Student: The target is a bacterial enoyl-CoA hydratase, with this sequence: MIPGGFCMKTYHCIEVTTEDHVAVVALNRTKALNALNYELATEMTEVFHALSQDDNVWVVILKSNARIFSAGLDLKDALERGLVGSPKNMLQVPVHDKNIFECCHAIEECSKPVIAAVHGICVGAGLDMIASCDLRLCTQDATFSLREARIGIVADMGVLQRLPHIIGQAFTRQMAYTGRFFSAAEVERMGLVNMMYPDETAMMEGANKLAGEIKESAPLAVQNTKEVLNYSRYATVRDGIALAVHKNMLLLSTDDCREAMTAFAEKRPPRFTGA

The starting minibinder is: MKKVLKALKKAQDNSENKKAFKLIVDHFEEMVEEGDTAKEVLDALDDTKGVIGELISEDDLKAVYKEFGKAIKEEE

Here is the predicted structure of the unmutated complex.
């Protein structure tokens, strides 16, 4: 048995399927419209850590099995866990609930590109989750909101740090300060989503097509490109290039790099294995 | 549960974001059609209260909770 290459795990709040190197992670807390509670956040952290280490997975699609993408933070869960009501409890939140904040880090730091496929409503923590993804697709009737200021708090799961790199400071500030709902057409113009689709069926076909396009590249090269891109958001150009050069010192000796050169010489598409 | 769904649909009509809230009303209606109890639907509403409170007025939400209270008593 080869550990790491074959891992079976059952989740309560998500469904995970893998086919042809594409993992689909479906938010499955459907009765609660995927409101983010401790269990869902913990399972999201666990699954993205596992997928990051799974050599059979080259691309991840994040979707919802509910009528909406996510209702945001589960306020009932937050109250029951003591996140409101006393200064002591509020000061101890990071110590007691590390996985609430960690799930977005796990998505961003996953070695695989992650495509968010958004239908219906995506608010608060839901927007944090998709801002942590690499690519975003939506249905034309999807709506988005950065709601935290409307309830008197500051978004603290990473959207204020991640979103400006996607849609710029101006649109980030407009979403964050107003808290209003933005349409799919509005967020497409801002650059939040790569493509808008007429319905969920068309969007999932588009997500699978995009995943297929990504799989036409060598998986180790794609995964190391994601790391360089993430690093380079905050690095100098010279330091970002130095990291890319260091990655190539190893990538040039991979089986897939040799396959790409051989396939080019033979005038055929390459057949990558992820080695 | 008919009166709960009626209160939800009234809240939808009053909402500044009718289309978004319709998705939530449809969800609760589906739960009722699948046989979920009034308490189970109320639990789901409580889990999603953050987004619901941003889509409908406090008065309409209060009316919805009042009808849940009646429905739960009828099911006891």
């Amino acid at each position: 048995m080869i550990p790491g290459g074959f891992c079976m795990k059952t989740y309560h709040c998500i469904e995970v399927t893998t086919e042809d190197h594409v993992a689909v992670v479906a938010l499955n807390r459907t009765k609660a419209l995927n409101a983010l509670n401790y269990e869902l956040a913990t399972e999201m952290t666990e699954v993205f850590h596992a997928l990051s280490q799974d050599d059979n997975v080259w691309v991840v699609i994040l979707k919802s099995n509910a009528r909406i993408f996510s209702a945001g933070l589960d306020l009932k869960d937050a109250l029951e866990r003591g996140l409101v009501g006393s200064p002591k409890n509020m000061l101890q939140v990071p110590v007691h609930d590390k996985n609430i904040f960690e799930c977005c880090h796990a998505i961003e730091e996953c070695s695989k590109p992650v495509i968010a496929a958004v239908h219906g409503i995506c608010v608060g923590a839901g927007l944090d989750m998709i801002a942590s993804c690499d690519l975003r697709l939506c249905t034309q009737d999807a709506t988005f909101s950065l709601r935290e200021a409307r309830i008197g708090i500051v978004a603290d799961m990473g959207v204020l740090q991640r979103l400006p790199h996607i849609i710029g400071q101006a649109f980030t500030r407009q979403m964050a300060y107003t808290g209003r709902f933005f349409s799919a057409a509005e967020v497409e113009r801002m650059g939040l989503v790569n493509m808008m689709y007429p319905d969920e069926t068309a969007m999932m076909e588009g997500a699978n097509k995009l995943a297929g396009e990504i799989k036409e590249s060598a998986p180790l090269a794609v995964q190391n490109t994601k790391e360089v891109l993430n690093y380079s958001r905050y690095a100098t150009v010279r330091d970002g290039i130095a990291l890319a050069v260091h990655k190539n010192m190893l990538l040039l000796s991979t089986d897939d790099c040799r396959e790409a050169m051989t396939a080019f010489a033979e005038k055929r598409p390459p057949r990558f294995t992820g080695a | 549960m008919k009166k709960v769904l009626k209160a939800l649909k009234k809240a939808q009509d009053n909402s500044e974001n009718k289309k978004a809230f319709k998705l939530i009303v449809d969800h609760f209606e589906e739960m009722v059609e699948e046989g979920d109890t009034a308490k189970e639907v109320l639990d789901a509403l409580d889990d999603t209260k953050g987004v619901i409170g941003e889509l409908i007025s406090e008065d309409d939400l209060k009316a919805v909770y009042k009808e849940f209270g009646k429905a739960i008593k009828e099911e006891e």

Tutor: All structures and binding effects here are computed predictions, untested by experiment.

Student: Would you expect D36K with A44Y to help the binder? Its D36 forms a salt bridge with target K31, which A44 only grazes.

Tutor: No, predicted binding falls sharply, and the model cannot place the mutant reliably. A lysine facing target K31 probably turns attraction into repulsion, though the bulky tyrosine could also be responsible.

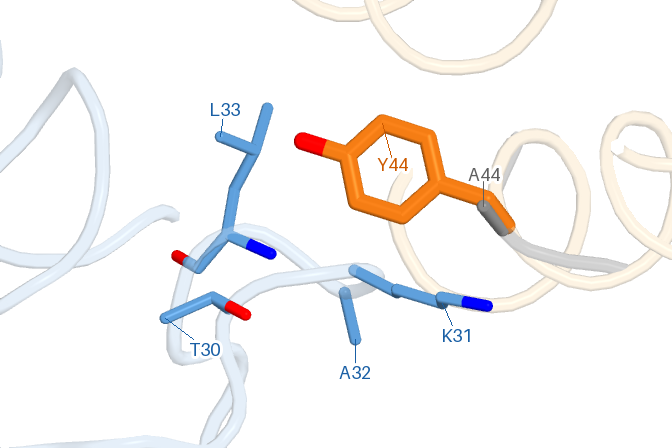
A44Y near target T30, K31, A32 and L33, with the mutant laid onto the earlier pose; old side chains are gray, new ones orange and target residues blue. Here and below, any dashes link polar atoms that lie close in one sampled model; the text follows the consensus of the predictions, so the two can differ.

Student: Are L23D, E30Q and D36W bad news? Binder L23 rests against target I68 and G120, while E30 and D36 pair with target R67 and K31.

Tutor: Yes, modelled binding is far weaker. D23 keeps only target I68, Q30 hydrogen-bonds to R67, and W36 simply leans on K31. Losing two salt bridges while putting a charge against a hydrophobic residue is the likely cost.

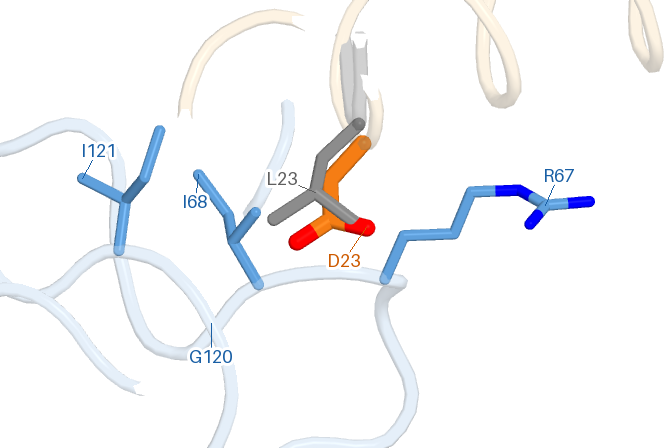
L23D beside target R67, I68, G120 and I121.

Student: Can I order D47A with L55E without losing binding? Binder D47 touches target A32 and pairs with R29, but lies near the negative D74. Binder L55 contacts target F181.

Tutor: Yes, binding is expected to hold steady, though the starting design stays ahead of nothing clearly better and so is kept. A47 only brushes the target, and E55 forms a salt bridge with target R147. Relief from repulsion and a new charge pair may offset the lost contacts.

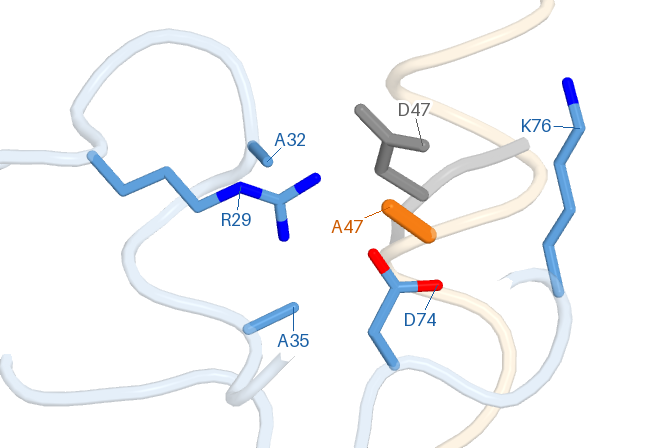
D47A among target R29, A32, A35, D74 and K76.

Student: Should L23Y with D46E improve engagement? Binder L23 meets target I68 and G120, and D46 hardly reaches target K76.

Tutor: No, the prediction is weaker. Y23 adds target I121 and hydrogen bonds to D141, while E46 remains marginal. Binder I24 loses target L33, so the ring may gain its contacts by unsettling the helix.

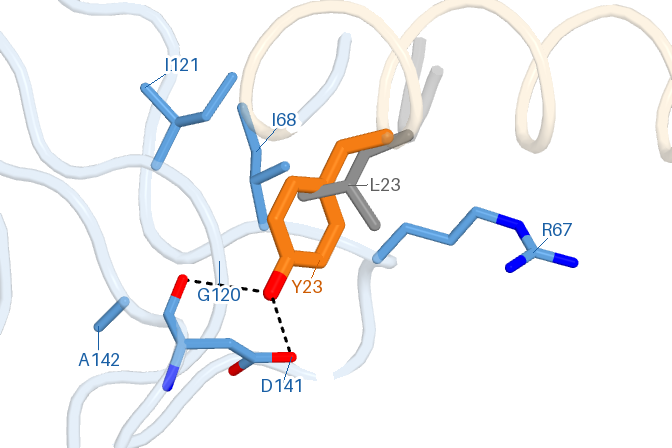
L23Y with target R67, I68, G120, I121, D141 and A142.

Student: Is L23F with L55V bad for binding? These binder leucines lie against target I68 and G120, and target F181, respectively.

Tutor: Yes, computed binding drops. F23 keeps its neighbors and adds target I121, and V55 still meets F181. The contacts don't explain the loss.

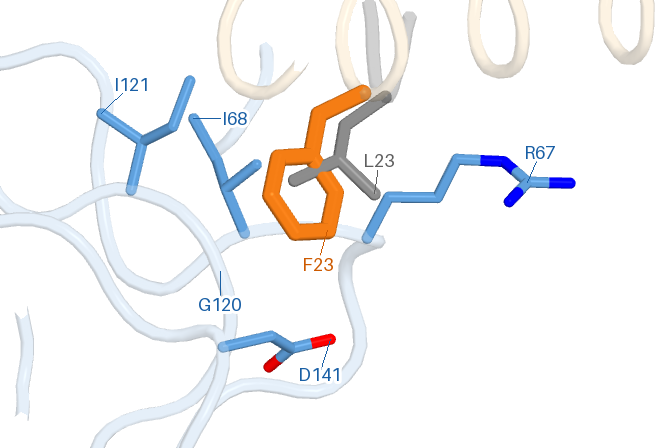
L23F near target R67, I68, G120, I121 and D141.

Student: Could I safely order K19R, D47G and E54Q? Binder K19 skims target D141, D47 pairs with target R29 near D74, and E54 pairs with target R147.

Tutor: No, binding is predicted to decline. R19 gains a salt bridge to target D141, but G47 makes only faint contact and Q54 touches R147 without a charge pair. Binder T48 also loses target A32. Two bridges go, and glycine may loosen the helix.

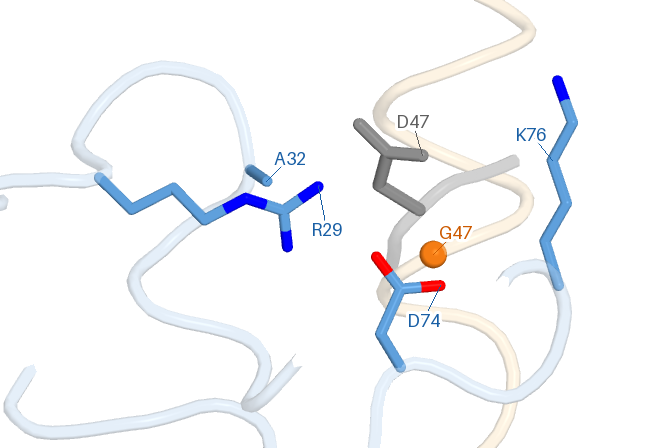
D47G near target R29, A32, D74 and K76.

Student: Would you expect D47S with E54M to help? Again, the binder's old residues form salt bridges with target R29 and R147, with D47 close to target D74.

Tutor: Yes, predicted binding improves greatly, making this the best design so far, and both edits carry forward. S47 hydrogen-bonds to target D74, and M54 lies against target V123, R147 and F181. Binder D46 also settles against target K76. Serine plausibly turns a repulsive neighbor into a partner while methionine covers hydrophobic surface, but their shares can't be separated.

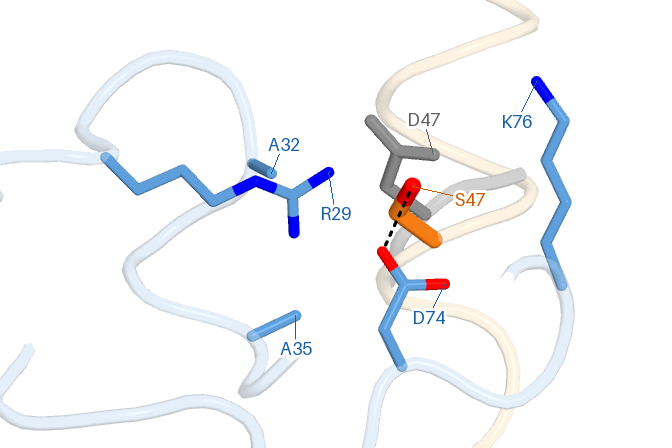
D47S among target R29, A32, A35, D74 and K76.

Student: Are M31R and D36L bad news for that design? Binder M31 lies along target K31, and D36 pairs with its charge.

Tutor: Yes, the model shows a steep loss. Both new residues still touch target K31, but the salt bridge is gone and the arginine brings a positive charge alongside. That lysine seems to want an acidic partner.

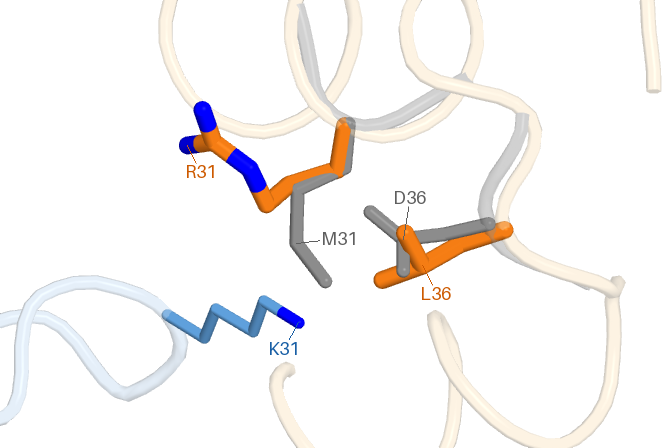
M31R and D36L around target K31.

Student: Can I order A20L, D43L and S47L without worry? Binder A20 touches target I121, D43 pairs with target K76, and S47 hydrogen-bonds to target D74.

Tutor: No, expected binding is much weaker. L20 moves to target T143, L43 scarcely reaches K76, and L47 presses on A32 and D74. Binder I24 loses target L33 and I121. The leucines give up two polar interactions and probably shift the fit.

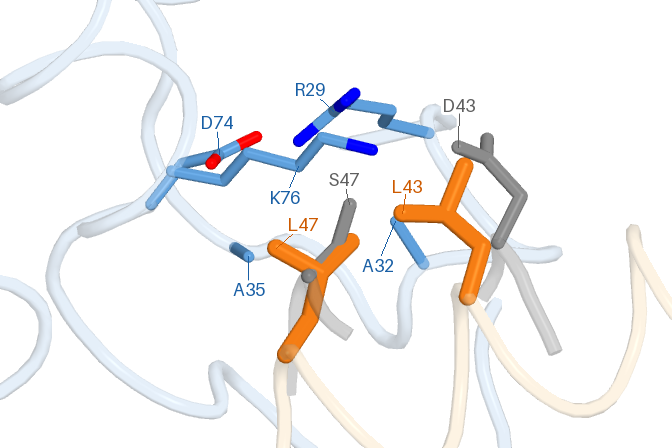
S47L and D43L with target R29, A32, A35, D74 and K76.

Student: Might D26E, M54Q and L55K strengthen engagement? Binder D26 touches target R67, M54 covers target V123, R147 and F181, and L55 also meets F181.

Tutor: No, they are predicted to hinder it badly. E26 gains a salt bridge with target R67, but Q54 turns to target R150, hydrogen-bonding to its backbone, and K55 finds no stable partner. Binder D43 loses its bridge too. Giving up the hydrophobic patch around target F181 likely outweighs the new polar contacts.

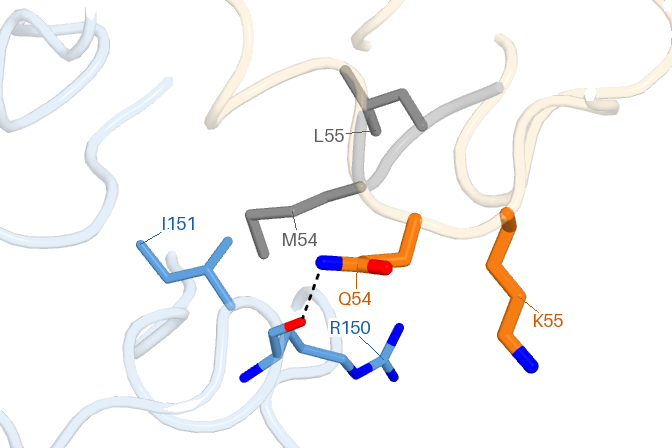
M54Q and L55K near target R150 and I151, with the old binder laid onto the new pose.

Student: Do I24F, D43W and G50V spell trouble? Binder I24 contacts target L33 and I121, D43 pairs with target K76, and G50 just grazes target L75.

Tutor: Yes, modelled binding falls. F24 keeps the same partners, W43 spreads across target R29, K31, A32 and K76, and V50 reaches L75 and I151. The added bulk may not repay the lost salt bridge and binder T48's lost contact with target A32.

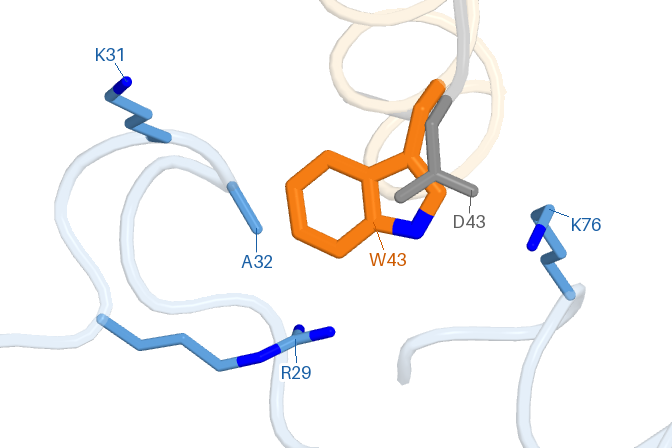
D43W against target R29, K31, A32 and K76.

Student: Are L23N, E30S and M31K safe to order? Binder L23 touches target I68 and G120, E30 pairs with target R67, and M31 rests on target K31.

Tutor: No, computed binding drops steeply. N23 retains only target I68, S30 hardly reaches R67, and the binder's new lysine sits beside the target's K31. Poorer packing, a missing bridge and repulsion could each contribute.

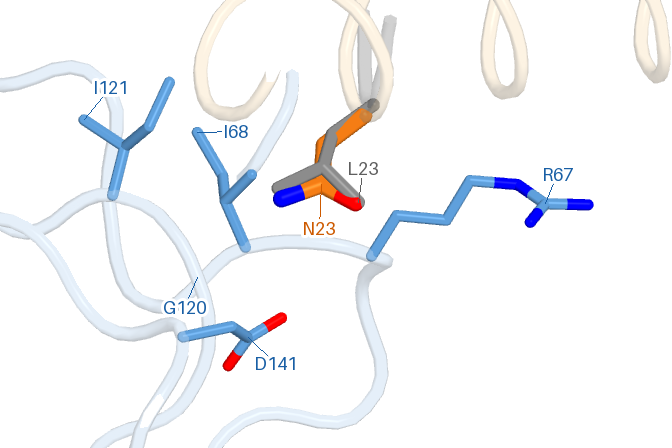
L23N beside target R67, I68, G120, I121 and D141.

Student: Would L23W, M31Y and T48W help? Binder L23 meets target I68 and G120, M31 meets target K31, and T48 nestles against target A32, L33 and A71.

Tutor: No, the prediction is far worse, with no trustworthy bound arrangement to read contacts from. Three large rings may simply overcrowd the interface.

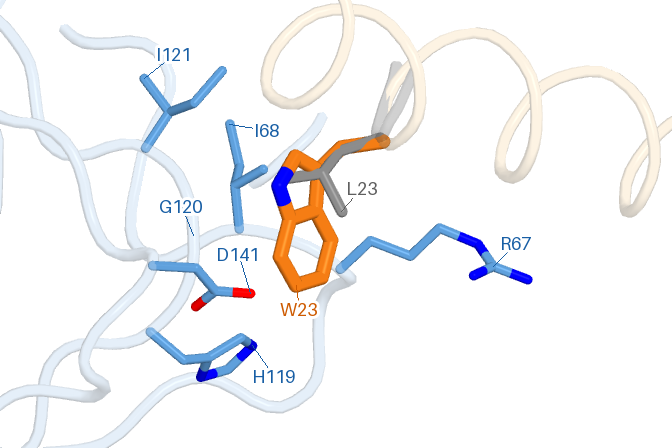
L23W with target R67, I68, H119, G120, I121 and D141.

Student: Are A20Q, H27N and V51L bad news? Binder A20 touches target I121, and V51 touches target A71 and V123. Binder H27 contacts target K31 and L33 and hydrogen-bonds to the backbone of T30 and K31.

Tutor: No, they are good news: predicted binding improves, and with all three carried forward this becomes the best design so far. Q20 stays on target I121, and N27 keeps L33 and the K31 backbone bond. L51 now reaches target I121 and F181 as well. Fuller hydrophobic packing there is a plausible reason, though no edit is isolated.

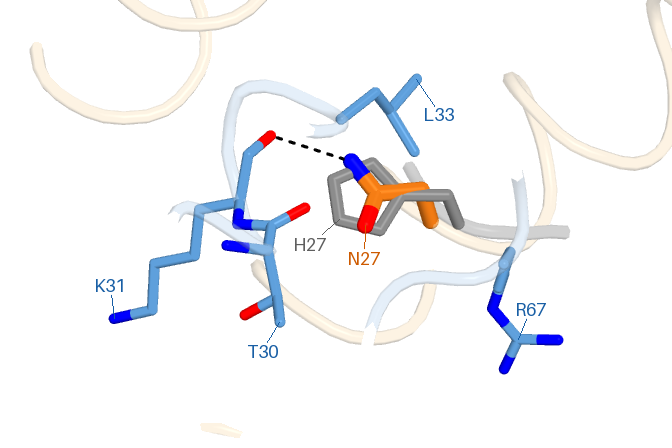
H27N near target T30, K31, L33 and R67.

Student: Can I order F28R with E34K and keep the binding? Both binder residues have only glancing contact with target K31.

Tutor: No, binding is expected to weaken. R28 hydrogen-bonds to the target K31 backbone, binder N27 switches its bond to target T30, and K34 has no lasting contact. Extra positive charge near the target's lysine may hurt, or losing phenylalanine may destabilize the binder.

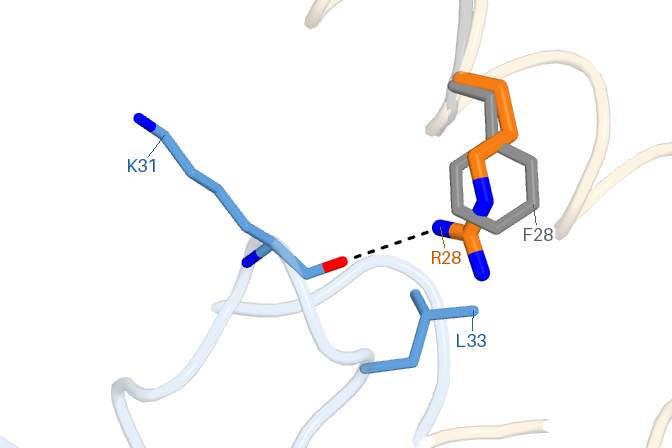
F28R beside target K31 and L33.

Student: Would you expect I24V with D46L to help? Binder I24 lies against target L33, and D46 against target K76.

Tutor: No, modelled engagement is about the same, so the best design so far stands. V24 and L46 keep those partners. D46 has no salt bridge to lose, which may explain the tolerance.

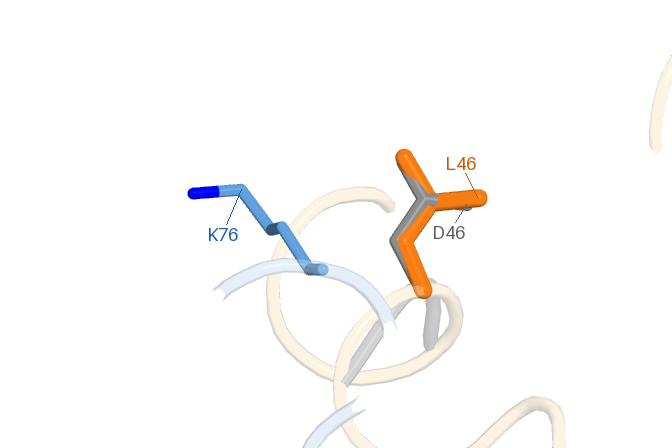
D46L beside target K76.

Student: Which design comes out best overall?

Tutor: The one carrying A20Q, H27N, D47S, V51L and E54M. Its interface is confidently modelled, and it is predicted to bind far better than the starting design: MKKVLKALKKAQDNSENKKQFKLIVDNFEEMVEEGDTAKEVLDALDSTKGLIGMLISEDDLKAVYKEFGKAIKEEE

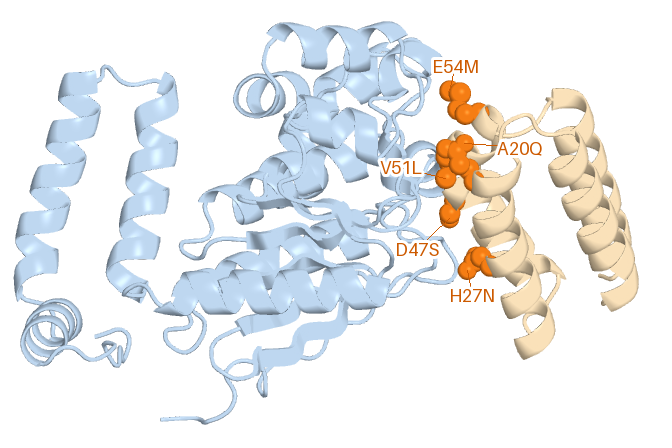
The whole final complex, with the target pale blue, the binder pale orange and side chains that differ from the start as orange spheres.

Student: What does this target want from a binder?

Tutor: The predictions favor flexible hydrophobic side chains on the binder's third helix. L51 covers target A71, I121, V123 and F181, M54 ends up against target R147, R150 and I151, and L55 meets F181, although glutamate at 55 is tolerated alongside D47A. On the second helix they favor L23 against target I68 and I121, with isoleucine or valine at 24 against target L33.

They also favor a small hydrogen-bonding residue, serine, at binder 47 facing target D74, a compact T48, and N27 bonding to the target K31 backbone. Binder E30 and D36 are best kept acidic for target R67 and K31, and both mutants replacing D43 fare worse.

They disfavor positive charge near target K31, aromatic or polar replacements for binder L23, and bulk at 47 or 48. Since edits always come in groups, these preferences are inferences, and extra contacts alone often bring no predicted gain.